Substitutions in an antibody Fv against the Prp31 Nop domain

A largely helical surface that mixes acidic, basic, amide and hydrophobic side chains poses a difficult chemical problem: a binder must cover nonpolar atoms while finding partners for the polar groups that it shields from water. The target here was such a surface on the Nop domain of the U4/U6 small nuclear ribonucleoprotein Prp31 homolog from Arabidopsis thaliana.

Target sequence: IAPNLSAIVGSAVAAKLMGTAGGLSALAKMPACNVQVLGHKRKNLAGFSSATSQSRVGYLEQTEIYQSTPPGLQARAGRLVAAKSTLAARVDATRGDPLGISGKAFREEIRKKIEKWQE

Starting Fv: VH: QVQLQQSGPRLVRPSQTLSLTCAISGDSVSKSFTQWSWIRQSPSRGLEWLGRTVYLRKPSNDYAVSVKSRITVNPDTSRNQFTLQLNSVTPEDTALYYCARRARPSGSGVGAFDYWGQGTLVTVSS VL: QSALTQPASVSGSPGQSITISCTGTSSDIGRFDLVSWYQQHPDKAPKVLLYEVSKRASGVSSRFSGSKSGNTASLTISGLQAEDQADYHCSSNARGNTWVFGGGTKLTVL

Modelled complex:
Amino acid sequence: IAPNLSAIVGSAVAAKLMGTAGGLSALAKMPACNVQVLGHKRKNLAGFSSATSQSRVGYLEQTEIYQSTPPGLQARAGRLVAAKSTLAARVDATRGDPLGISGKAFREEIRKKIEKWQE
Amino acid sequence: QVQLQQSGPRLVRPSQTLSLTCAISGDSVSKSFTQWSWIRQSPSRGLEWLGRTVYLRKPSNDYAVSVKSRITVNPDTSRNQFTLQLNSVTPEDTALYYCARRARPSGSGVGAFDYWGQGTLVTVSS
Amino acid sequence: QSALTQPASVSGSPGQSITISCTGTSSDIGRFDLVSWYQQHPDKAPKVLLYEVSKRASGVSSRFSGSKSGNTASLTISGLQAEDQADYHCSSNARGNTWVFGGGTKLTVL
């Protein structure tokens, strides 16, 4: 289920994203910035916490790509993963690419961009 | 297939630096997004993760707060190994030291410490 | 803050089921579903059993299962066998791109 999204974030994170969004179709319609914050531990409340130095990356913090990214690059990596995950979810929602080839390509593009940022 | 072979001295004097090496076969220390860790085990503290290096284009390191001021983990791509350096050791640092790989399963998310070295018992004593 | 709490020992008879708990905080166990379990026989390195709370590593018997509720993860071993006698360790991701382990549980098969 959702092979292209799972190729980027893994099946566990993919399930959490779809579950919180209300399904794959709902997730595919979300802007990337909204996908980025799904599962953030402070989202339920406080909207007005001025000390929100908390990461805006919710479930996506669990991904290997995020966990392996140097801290100074993690904010950029989170945005990139969210953008590519949104694209992958749209491919999955239209039943495009059931073998997940697009998702694997997005994953490798993400890795290459992060490596380039270290230069 | 992947094997981690440890080496290094087993006796270190207090205040000196503990140095261990983990040689890798069947994988590469520079493989992108693969995490190479040092973990130690003692009767009083059980298993304790010390730190890791992860290589993208260059290494990035994370360390446990308890040792952060004294620890360095260095990859060596030419010899396909990584090292632990722990400064200013005390008898509290006496432990069985392991190196371990943490790799992502293909397309499935965060994995686990799936390959471990054989362990090196290091005694810190005068 | 850092160490996860496990019972020091548990015991069971062959054929029974046992459960080992691993309790942490919202900064580790409760943070993400990044809990793993390791089996360690005497004089051997740990061997991964479960990862991501409940996924079994390759070659691991379906007698091993895992779950998590709040800040507590659990390893269940059903159909207990003599070779299951070993130490069991839990591990979790923690803040700051770090990892923590439990203190370990010695399982005795009577």
């Amino acid at each position: 289920i959702a092979p292209n999204l799972s190729a980027i974030v893994g099946s566990a994170v993919a399930a959490k994203l779809m579950g919180t969004a209300g399904g794959l179709s709902a997730l595919a319609k979300m802007p990337a910035c909204n996908v980025q914050v799904l599962g953030h531990k402070r989202k339920n409340l406080a909207g007005f916490s001025s000390a929100t130095s908390q990461s805006r990356v919710g479930y996506l913090e669990q991904t290997e790509i995020y966990q392996s990214t140097p801290p100074g690059l993690q904010a950029r990596a989170g945005r990139l993963v969210a953008a590519k995950s949104t694209l992958a979810a749209r491919v999955d929602a239209t039943r495009g690419d059931p073998l997940g080839i697009s998702g694997k390509a997005f994953r490798e593009e993400i890795r290459k961009k992060i490596e380039k940022w270290q230069e | 297939q992947v094997q981690l072979q440890q080496s290094g001295p087993r006796l270190v004097r207090p205040s000196q630096t503990l140095s261990l090496t983990c040689a890798i076969s069947g994988d590469s220390v520079s493989k992108s997004f693969t995490q190479w860790s040092w973990i130690r085990q003692s009767p009083s503290r059980g298993l304790e993760w010390l730190g890791r290096t992860v290589y993208l284009r260059k290494p990035s390191n994370d360390y446990a707060v308890s040792v952060k001021s004294r620890i360095t983990v260095n990859p060596d791509t030419s010899r396909n190994q990584f090292t632990l350096q722990l400064n200013s050791v005390t008898p509290e640092d006496t432990a069985l030291y392991y190196c371990a790989r943490r790799a992502r399963p293909s397309g499935s998310g965060v994995g686990a410490f799936d390959y471990w070295g054989q362990g090196t018992l290091v005694t810190v004593s005068s | 803050q850092s160490a996860l709490t496990q019972p020091a020992s548990v015991s069971g008879s062959p054929g029974q089921s046992i459960t080992i708990s691993c309790t942490g905080t919202s900064s580790d166990i409760g943070r993400f579903d990044l809990v793993s379990w390791y089996q360690q026989h005497p004089d051997k390195a740990p061997k991964v059993l479960l990862y991501e709370v409940s996924k079994r590593a390759s070659g691991v018997s379906s007698r091993f299962s895992g779950s998590k509720s709040g800040n507590t993860a659990s390893l269940t071993i059903s159909g207990l066998q003599a070779e299951d006698q070993a130490d069991y360790h839990c591990s979790s991701n923690a803040r700051g791109n770090t990892w923590v382990f439990g203190g370990g549980t010695k399982l005795t098969v009577l």

Residues were numbered sequentially along each chain, not by an antibody convention. All structures were predicted, and every binding outcome was inferred from them without measurement.

In the starting model, heavy-chain CDR-H1 and CDR-H2 lay against the target segments around S68 and E115, while light-chain CDR-L1 met the region around target Q62. The starting Fv served as the initial running best, and each design was built on and compared with the running best of the time.

1. Heavy-chain Q35E, R57K and V110P left predicted binding essentially unchanged and were not kept. Glutamate at heavy-chain 35 lost the hydrogen bond to target S68, and proline gave up the valine's contact with target T63. The lysine preserved both the salt bridge to target E119 and the backbone hydrogen bond to target Q118, as expected of an exchange that conserves charge. New hydrogen bonds from light-chain D33 and N97 may have offset the losses.

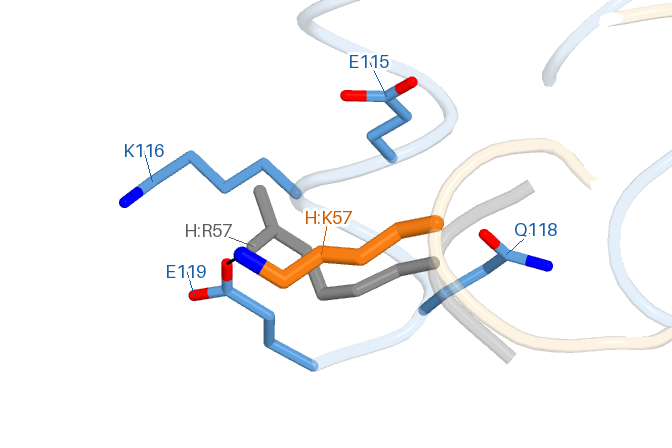
Heavy-chain R57K beside target E115, Q118 and E119, with the old side chain in gray, the new one in orange and target residues in blue. Dashes in these pictures mark polar contacts in a single prediction; the text follows the consensus of the predictions, so the two can differ.

2. Heavy-chain S106E gave a better predicted binder, which became the running best. The serine, in CDR-H3, had made no consistent target contact, and the glutamate only grazed target R107. The backbone of light-chain D33 also gained a hydrogen bond to target Q62. Attraction between the new carboxylate and the basic patch around target R107 was a plausible explanation, since charges can interact without close packing.

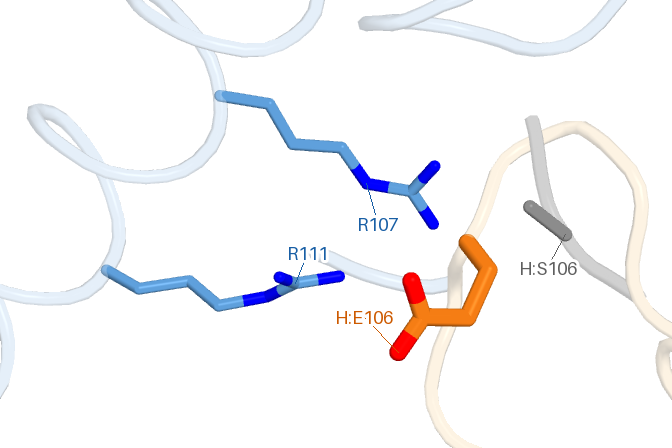
Heavy-chain S106E with target R107 and R111.

3. Heavy-chain F33Y, S60T and R104K performed on a par with the running best in silico and were set aside. Compared with phenylalanine, the CDR-H1 tyrosine retained target S68 and R111, left I114 and reached E64, I65 and R107. Threonine rested on target P70 as serine had. At heavy-chain 104, lysine lost the salt bridge to target E108 but also escaped the like charge of target R111. The pose shifted, and gains and losses apparently cancelled.

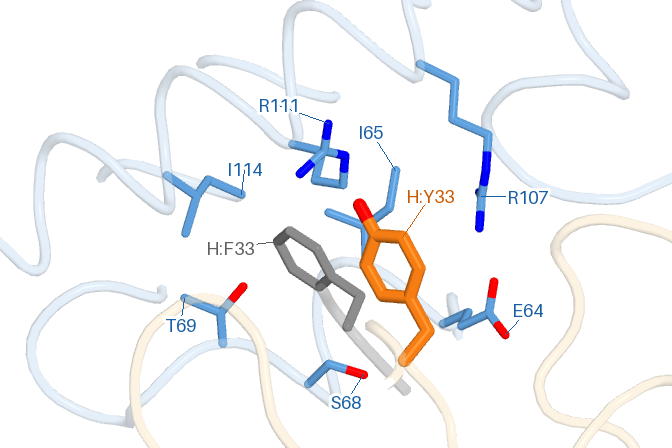
Heavy-chain F33Y among target E64, I65, S68, R107, R111 and I114.

4. Heavy-chain L56F made no clear difference to predicted binding and was not retained. The CDR-H2 leucine had touched target P70 and Q118, whereas the larger ring lay against target S68, P70, R111 and I114. The pose moved, however, and hydrogen bonds were lost between heavy-chain Q35 and target S68 and between heavy-chain R52 and the backbone of target Q67. The broader packing may have come at the expense of this polar fit.

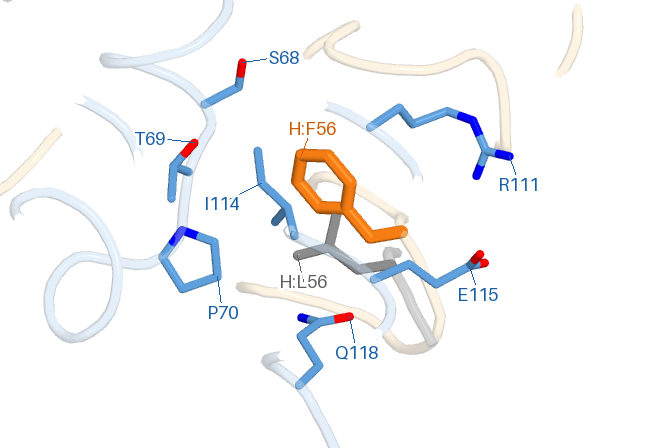
Heavy-chain L56F with target S68, P70, R111, I114 and Q118.

5. Heavy-chain Y55I with light-chain F32Y and E52Y produced a far better predicted binder, and all three substitutions were carried forward. In CDR-L2, the glutamate had scarcely reached target A12, but tyrosine lay against both A12 and K16, whose methyl and methylene groups suit an aromatic face. In CDR-L1, the ring at position 32 moved from target E61 and Q62 to the hydrophobic V57, and light-chain R31 formed a main-chain hydrogen bond with that valine. The backbone of heavy-chain G111 bonded to target E64, while light-chain D33 lost its salt bridge to target K16. Heavy-chain 55 had no lasting contact before or after. Improved light-chain packing was a reasonable explanation, although no single substitution could be credited.

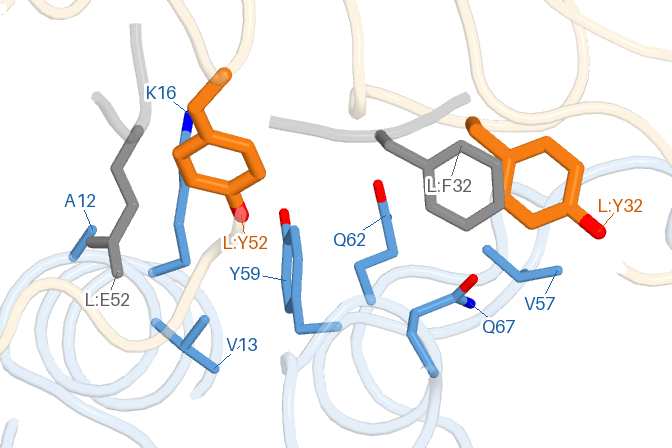
Light-chain F32Y and E52Y with target A12, K16, V57 and Q62.

6. With heavy-chain F33Y and K58T and light-chain L34I, the modelled interface deteriorated, and the running best stood. The tyrosine gained target E64 but lost the phenylalanine's contacts with target S68 and I114. Threonine gave up the lysine's hydrogen bonds to target Q118, and isoleucine kept target Q62 but no longer reached Q67. Target E64 also lost its polar links to heavy-chain Q35, R102 and G111, gaining a salt bridge to heavy-chain R104 instead. Any of these losses could have contributed.

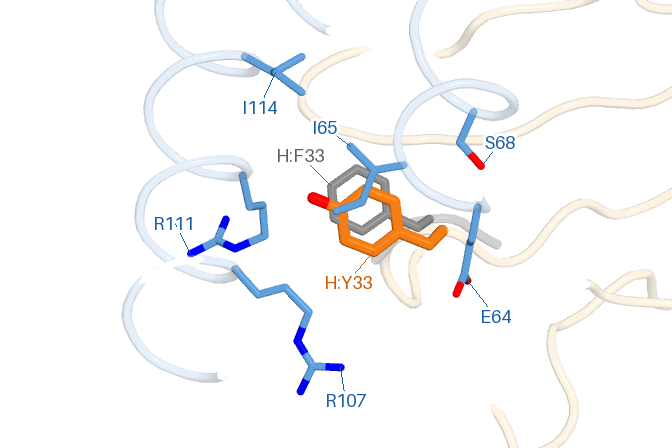
Heavy-chain F33Y beside target E64, I65, S68, R111 and I114.

7. Heavy-chain Q35A and R104N with light-chain D33S were predicted to weaken binding greatly and were discarded. Alanine could not make the glutamine's hydrogen bond to target E64, and asparagine lost the arginine's packing against that residue. The light-chain serine replaced a salt bridge to target R56 with a hydrogen bond to target K16. The pose shifted, and heavy-chain F33 lost hold of target S68 and I114. Removing polar partners from both chains at once may have loosened the whole arrangement.

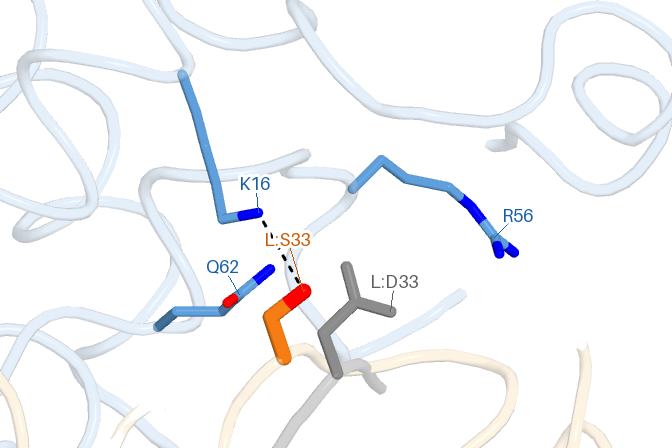
Light-chain D33S with target K16, R56 and Q62.

8. Heavy-chain L56F with light-chain S54N and W99I outperformed the running best in silico and replaced it. Where leucine had met only target P70, phenylalanine covered S68, T69, P70 and I114, while heavy-chain F33 withdrew from target S68 and I114. Light-chain 54 made no persistent contact in either form, and the isoleucine lost the tryptophan's marginal contact with target Q67. An aromatic ring suits a proline and isoleucine surface, but L56F alone had been neutral in design 4. The gain may therefore have depended on the accompanying substitutions or on those inherited from design 5.

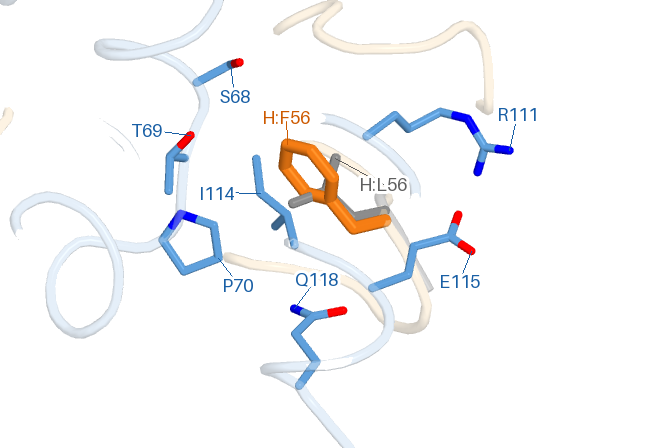
Heavy-chain L56F beside target S68, T69, P70 and I114.

9. Heavy-chain G111K gave a poorer predicted binder and was dropped. The lysine lay against target E64, which the CDR-H3 glycine had only brushed, but formed no salt bridge. Meanwhile, heavy-chain Q35 and P105 lost their contacts with that glutamate, and heavy-chain D62 left target P71. Despite its complementary charge, the long side chain probably displaced partners that were already well placed.

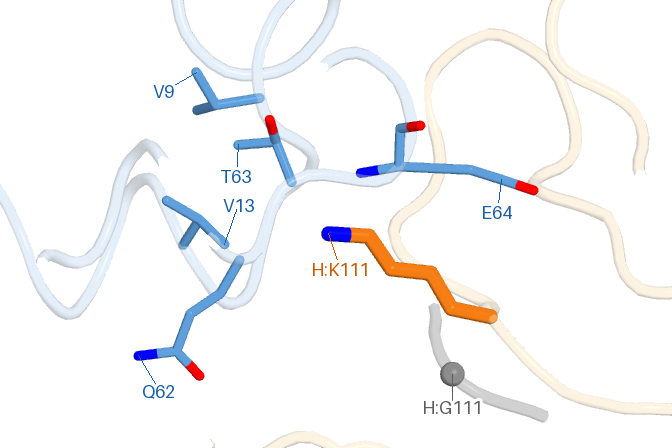
Heavy-chain G111K near target Q62, T63 and E64, with the old binder superimposed on the new pose.

10. Light-chain L34T was expected to hurt binding, so the leucine stayed. This CDR-L1 leucine had spanned target Q62 and Q67, whereas threonine made only glancing contact with Q62. Heavy-chain D62 and P105 again lost their packing. The shorter, beta-branched side chain seemed unable to fill the space against the two glutamines, consistent with the reduced reach of isoleucine in design 6.

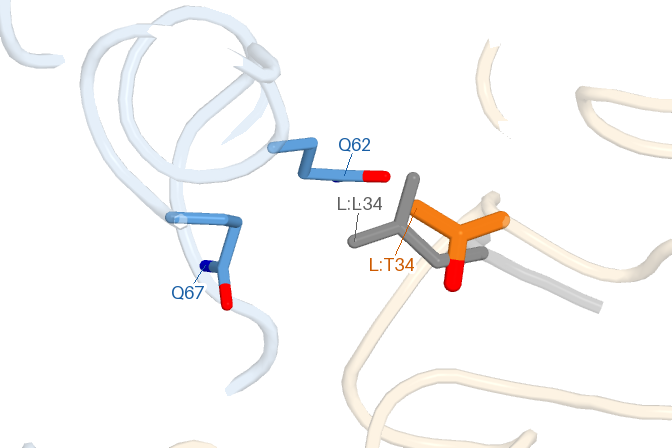
Light-chain L34T with target Q62 and Q67.

11. Heavy-chain K58L left the modelled interface about as good as before and was not adopted. Leucine lost the lysine's packing against target Q118 but preserved the backbone hydrogen bond to it. This suggested that the main chain mattered more than the positive charge at this CDR-H2 position, although new contacts from light-chain S26 and Y52 may have compensated.

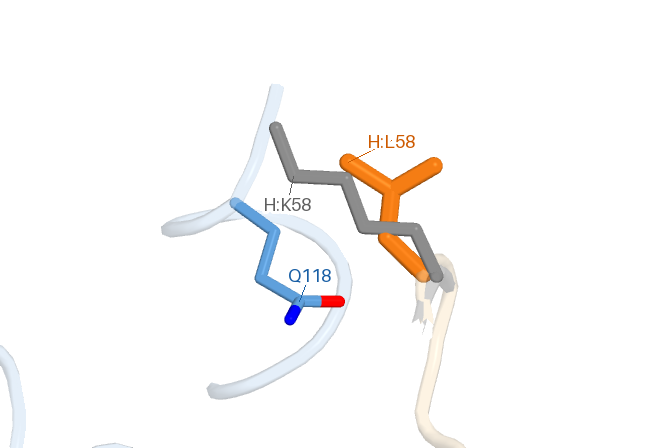
Heavy-chain K58L beside target Q118.

12. Heavy-chain F33D probably underperformed in silico and was not kept. The ring had been seated against target I65, R107, I110 and R111. Aspartate exchanged that packing for a salt bridge to target R107 and a backbone hydrogen bond to target S68. If the decline was real, the ion pair likely failed to repay the loss of nonpolar contact with the isoleucines and the aliphatic parts of the arginines.

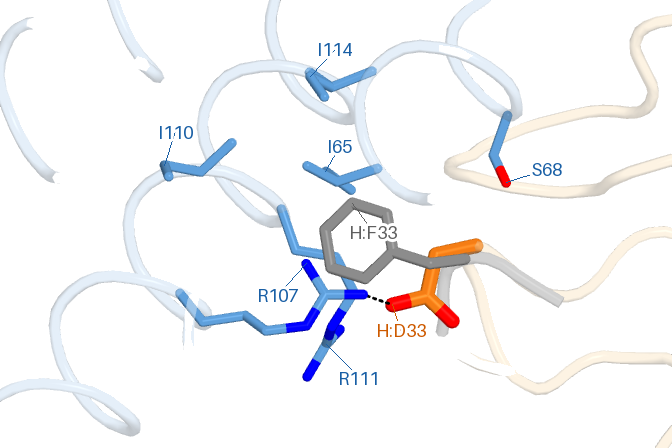
Heavy-chain F33D among target I65, S68, R107, I110 and R111.

13. Heavy-chain K31S was neutral for predicted binding, and the running best was unchanged. Neither side chain at this CDR-H1 position engaged the target consistently, which plausibly accounted for the tolerance. Contacts elsewhere rearranged without net benefit; heavy-chain R52, for example, moved its hydrogen bond from the backbone of target Q67 to that of S68.

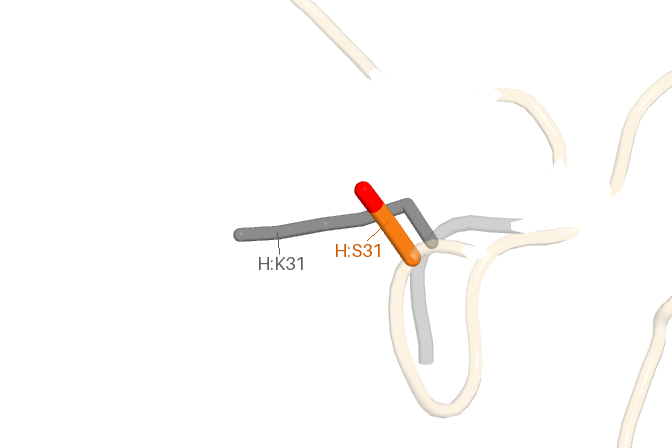
Heavy-chain K31S, with no target residue near enough to be drawn.

14. Heavy-chain F56W and R57S with light-chain G30W were predicted to weaken binding and were rejected. The heavy-chain tryptophan kept the phenylalanine's contacts and added target R111 and E115, and the light-chain tryptophan reached target K41 and R42. Serine, however, replaced the arginine's salt bridge to target E119 with hydrogen bonds to nearby residues. Also lost were the hydrogen bonds from heavy-chain Q35 to target E64 and from light-chain R31 to target V57. The missing charge or disturbance by the bulky rings could have outweighed the added packing.

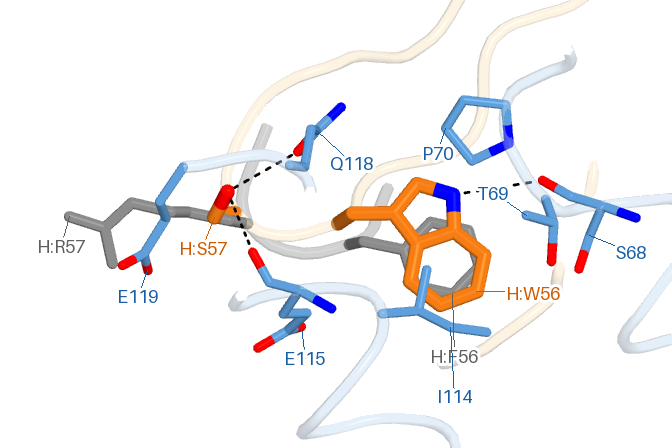
Heavy-chain F56W and R57S with target S68, P70, I114, E115, Q118 and E119.

15. Heavy-chain Q35R and R57K with light-chain R95G roughly matched the running best in silico and were not carried forward. Arginine at heavy-chain 35 turned the hydrogen bond with target E64 into a salt bridge and stayed against target S68. In exchange, the lysine lacked the salt bridge to target E119, and glycine removed a CDR-L3 hydrogen bond to target Q54. These effects may have balanced.

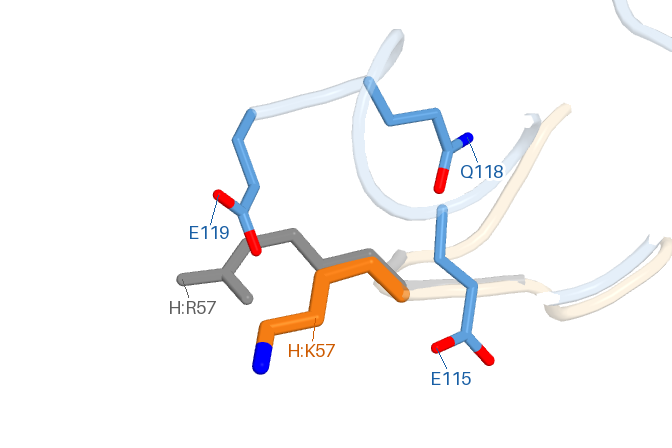
Heavy-chain R57K with target E115, Q118 and E119.

The best design overall was design 8, a far better predicted binder than the starting Fv, with a confidently modelled interface. It carried heavy-chain Y55I, L56F and S106E and light-chain F32Y, E52Y, S54N and W99I.

Final Fv: VH: QVQLQQSGPRLVRPSQTLSLTCAISGDSVSKSFTQWSWIRQSPSRGLEWLGRTVIFRKPSNDYAVSVKSRITVNPDTSRNQFTLQLNSVTPEDTALYYCARRARPEGSGVGAFDYWGQGTLVTVSS VL: QSALTQPASVSGSPGQSITISCTGTSSDIGRYDLVSWYQQHPDKAPKVLLYYVNKRASGVSSRFSGSKSGNTASLTISGLQAEDQADYHCSSNARGNTIVFGGGTKLTVL

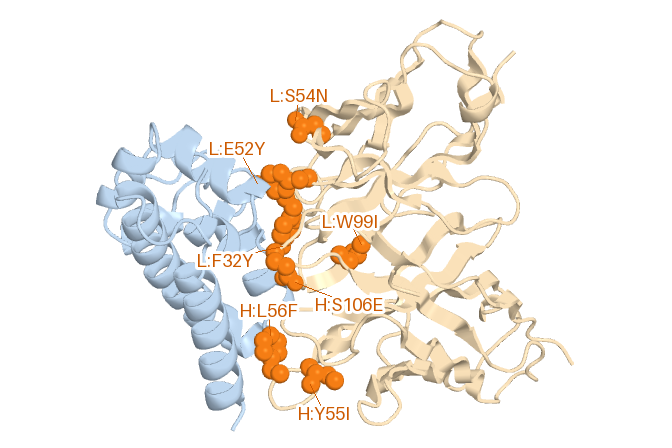
The final complex, with the target in pale blue, the binder in pale orange and the side chains that differ from the start as orange spheres.

The predictions favored aromatic side chains on the target's nonpolar patches: phenylalanine at heavy-chain 33 against target I65 and I110, phenylalanine at heavy-chain 56 against target P70 and I114, and tyrosines at light-chain 32 and 52 against target V57 and A12, respectively. The last three were adopted in combinations, so their separate contributions remained unresolved. Single substitutions gave more direct support for leucine at light-chain 34, against target Q62 and Q67, and for glutamate at heavy-chain 106, which formed a salt bridge with target R107 in the final model.

Around this packing, the favored models kept a hydrogen-bond donor at heavy-chain 35 for target E64, a basic residue at heavy-chain 57 for target E119 and an acid at light-chain 33 for target R56. Backbone hydrogen bonds tied heavy-chain 57 and 58 to target Q118, and light-chain 31 to target V57. The predictions disfavored lysine in place of heavy-chain G111, threonine at light-chain 34, the simultaneous removal of polar partners and, less certainly, aspartate at heavy-chain 33. Added bulk tended to bring no predicted benefit when established hydrogen bonds to the target segment around E64 were lost with it.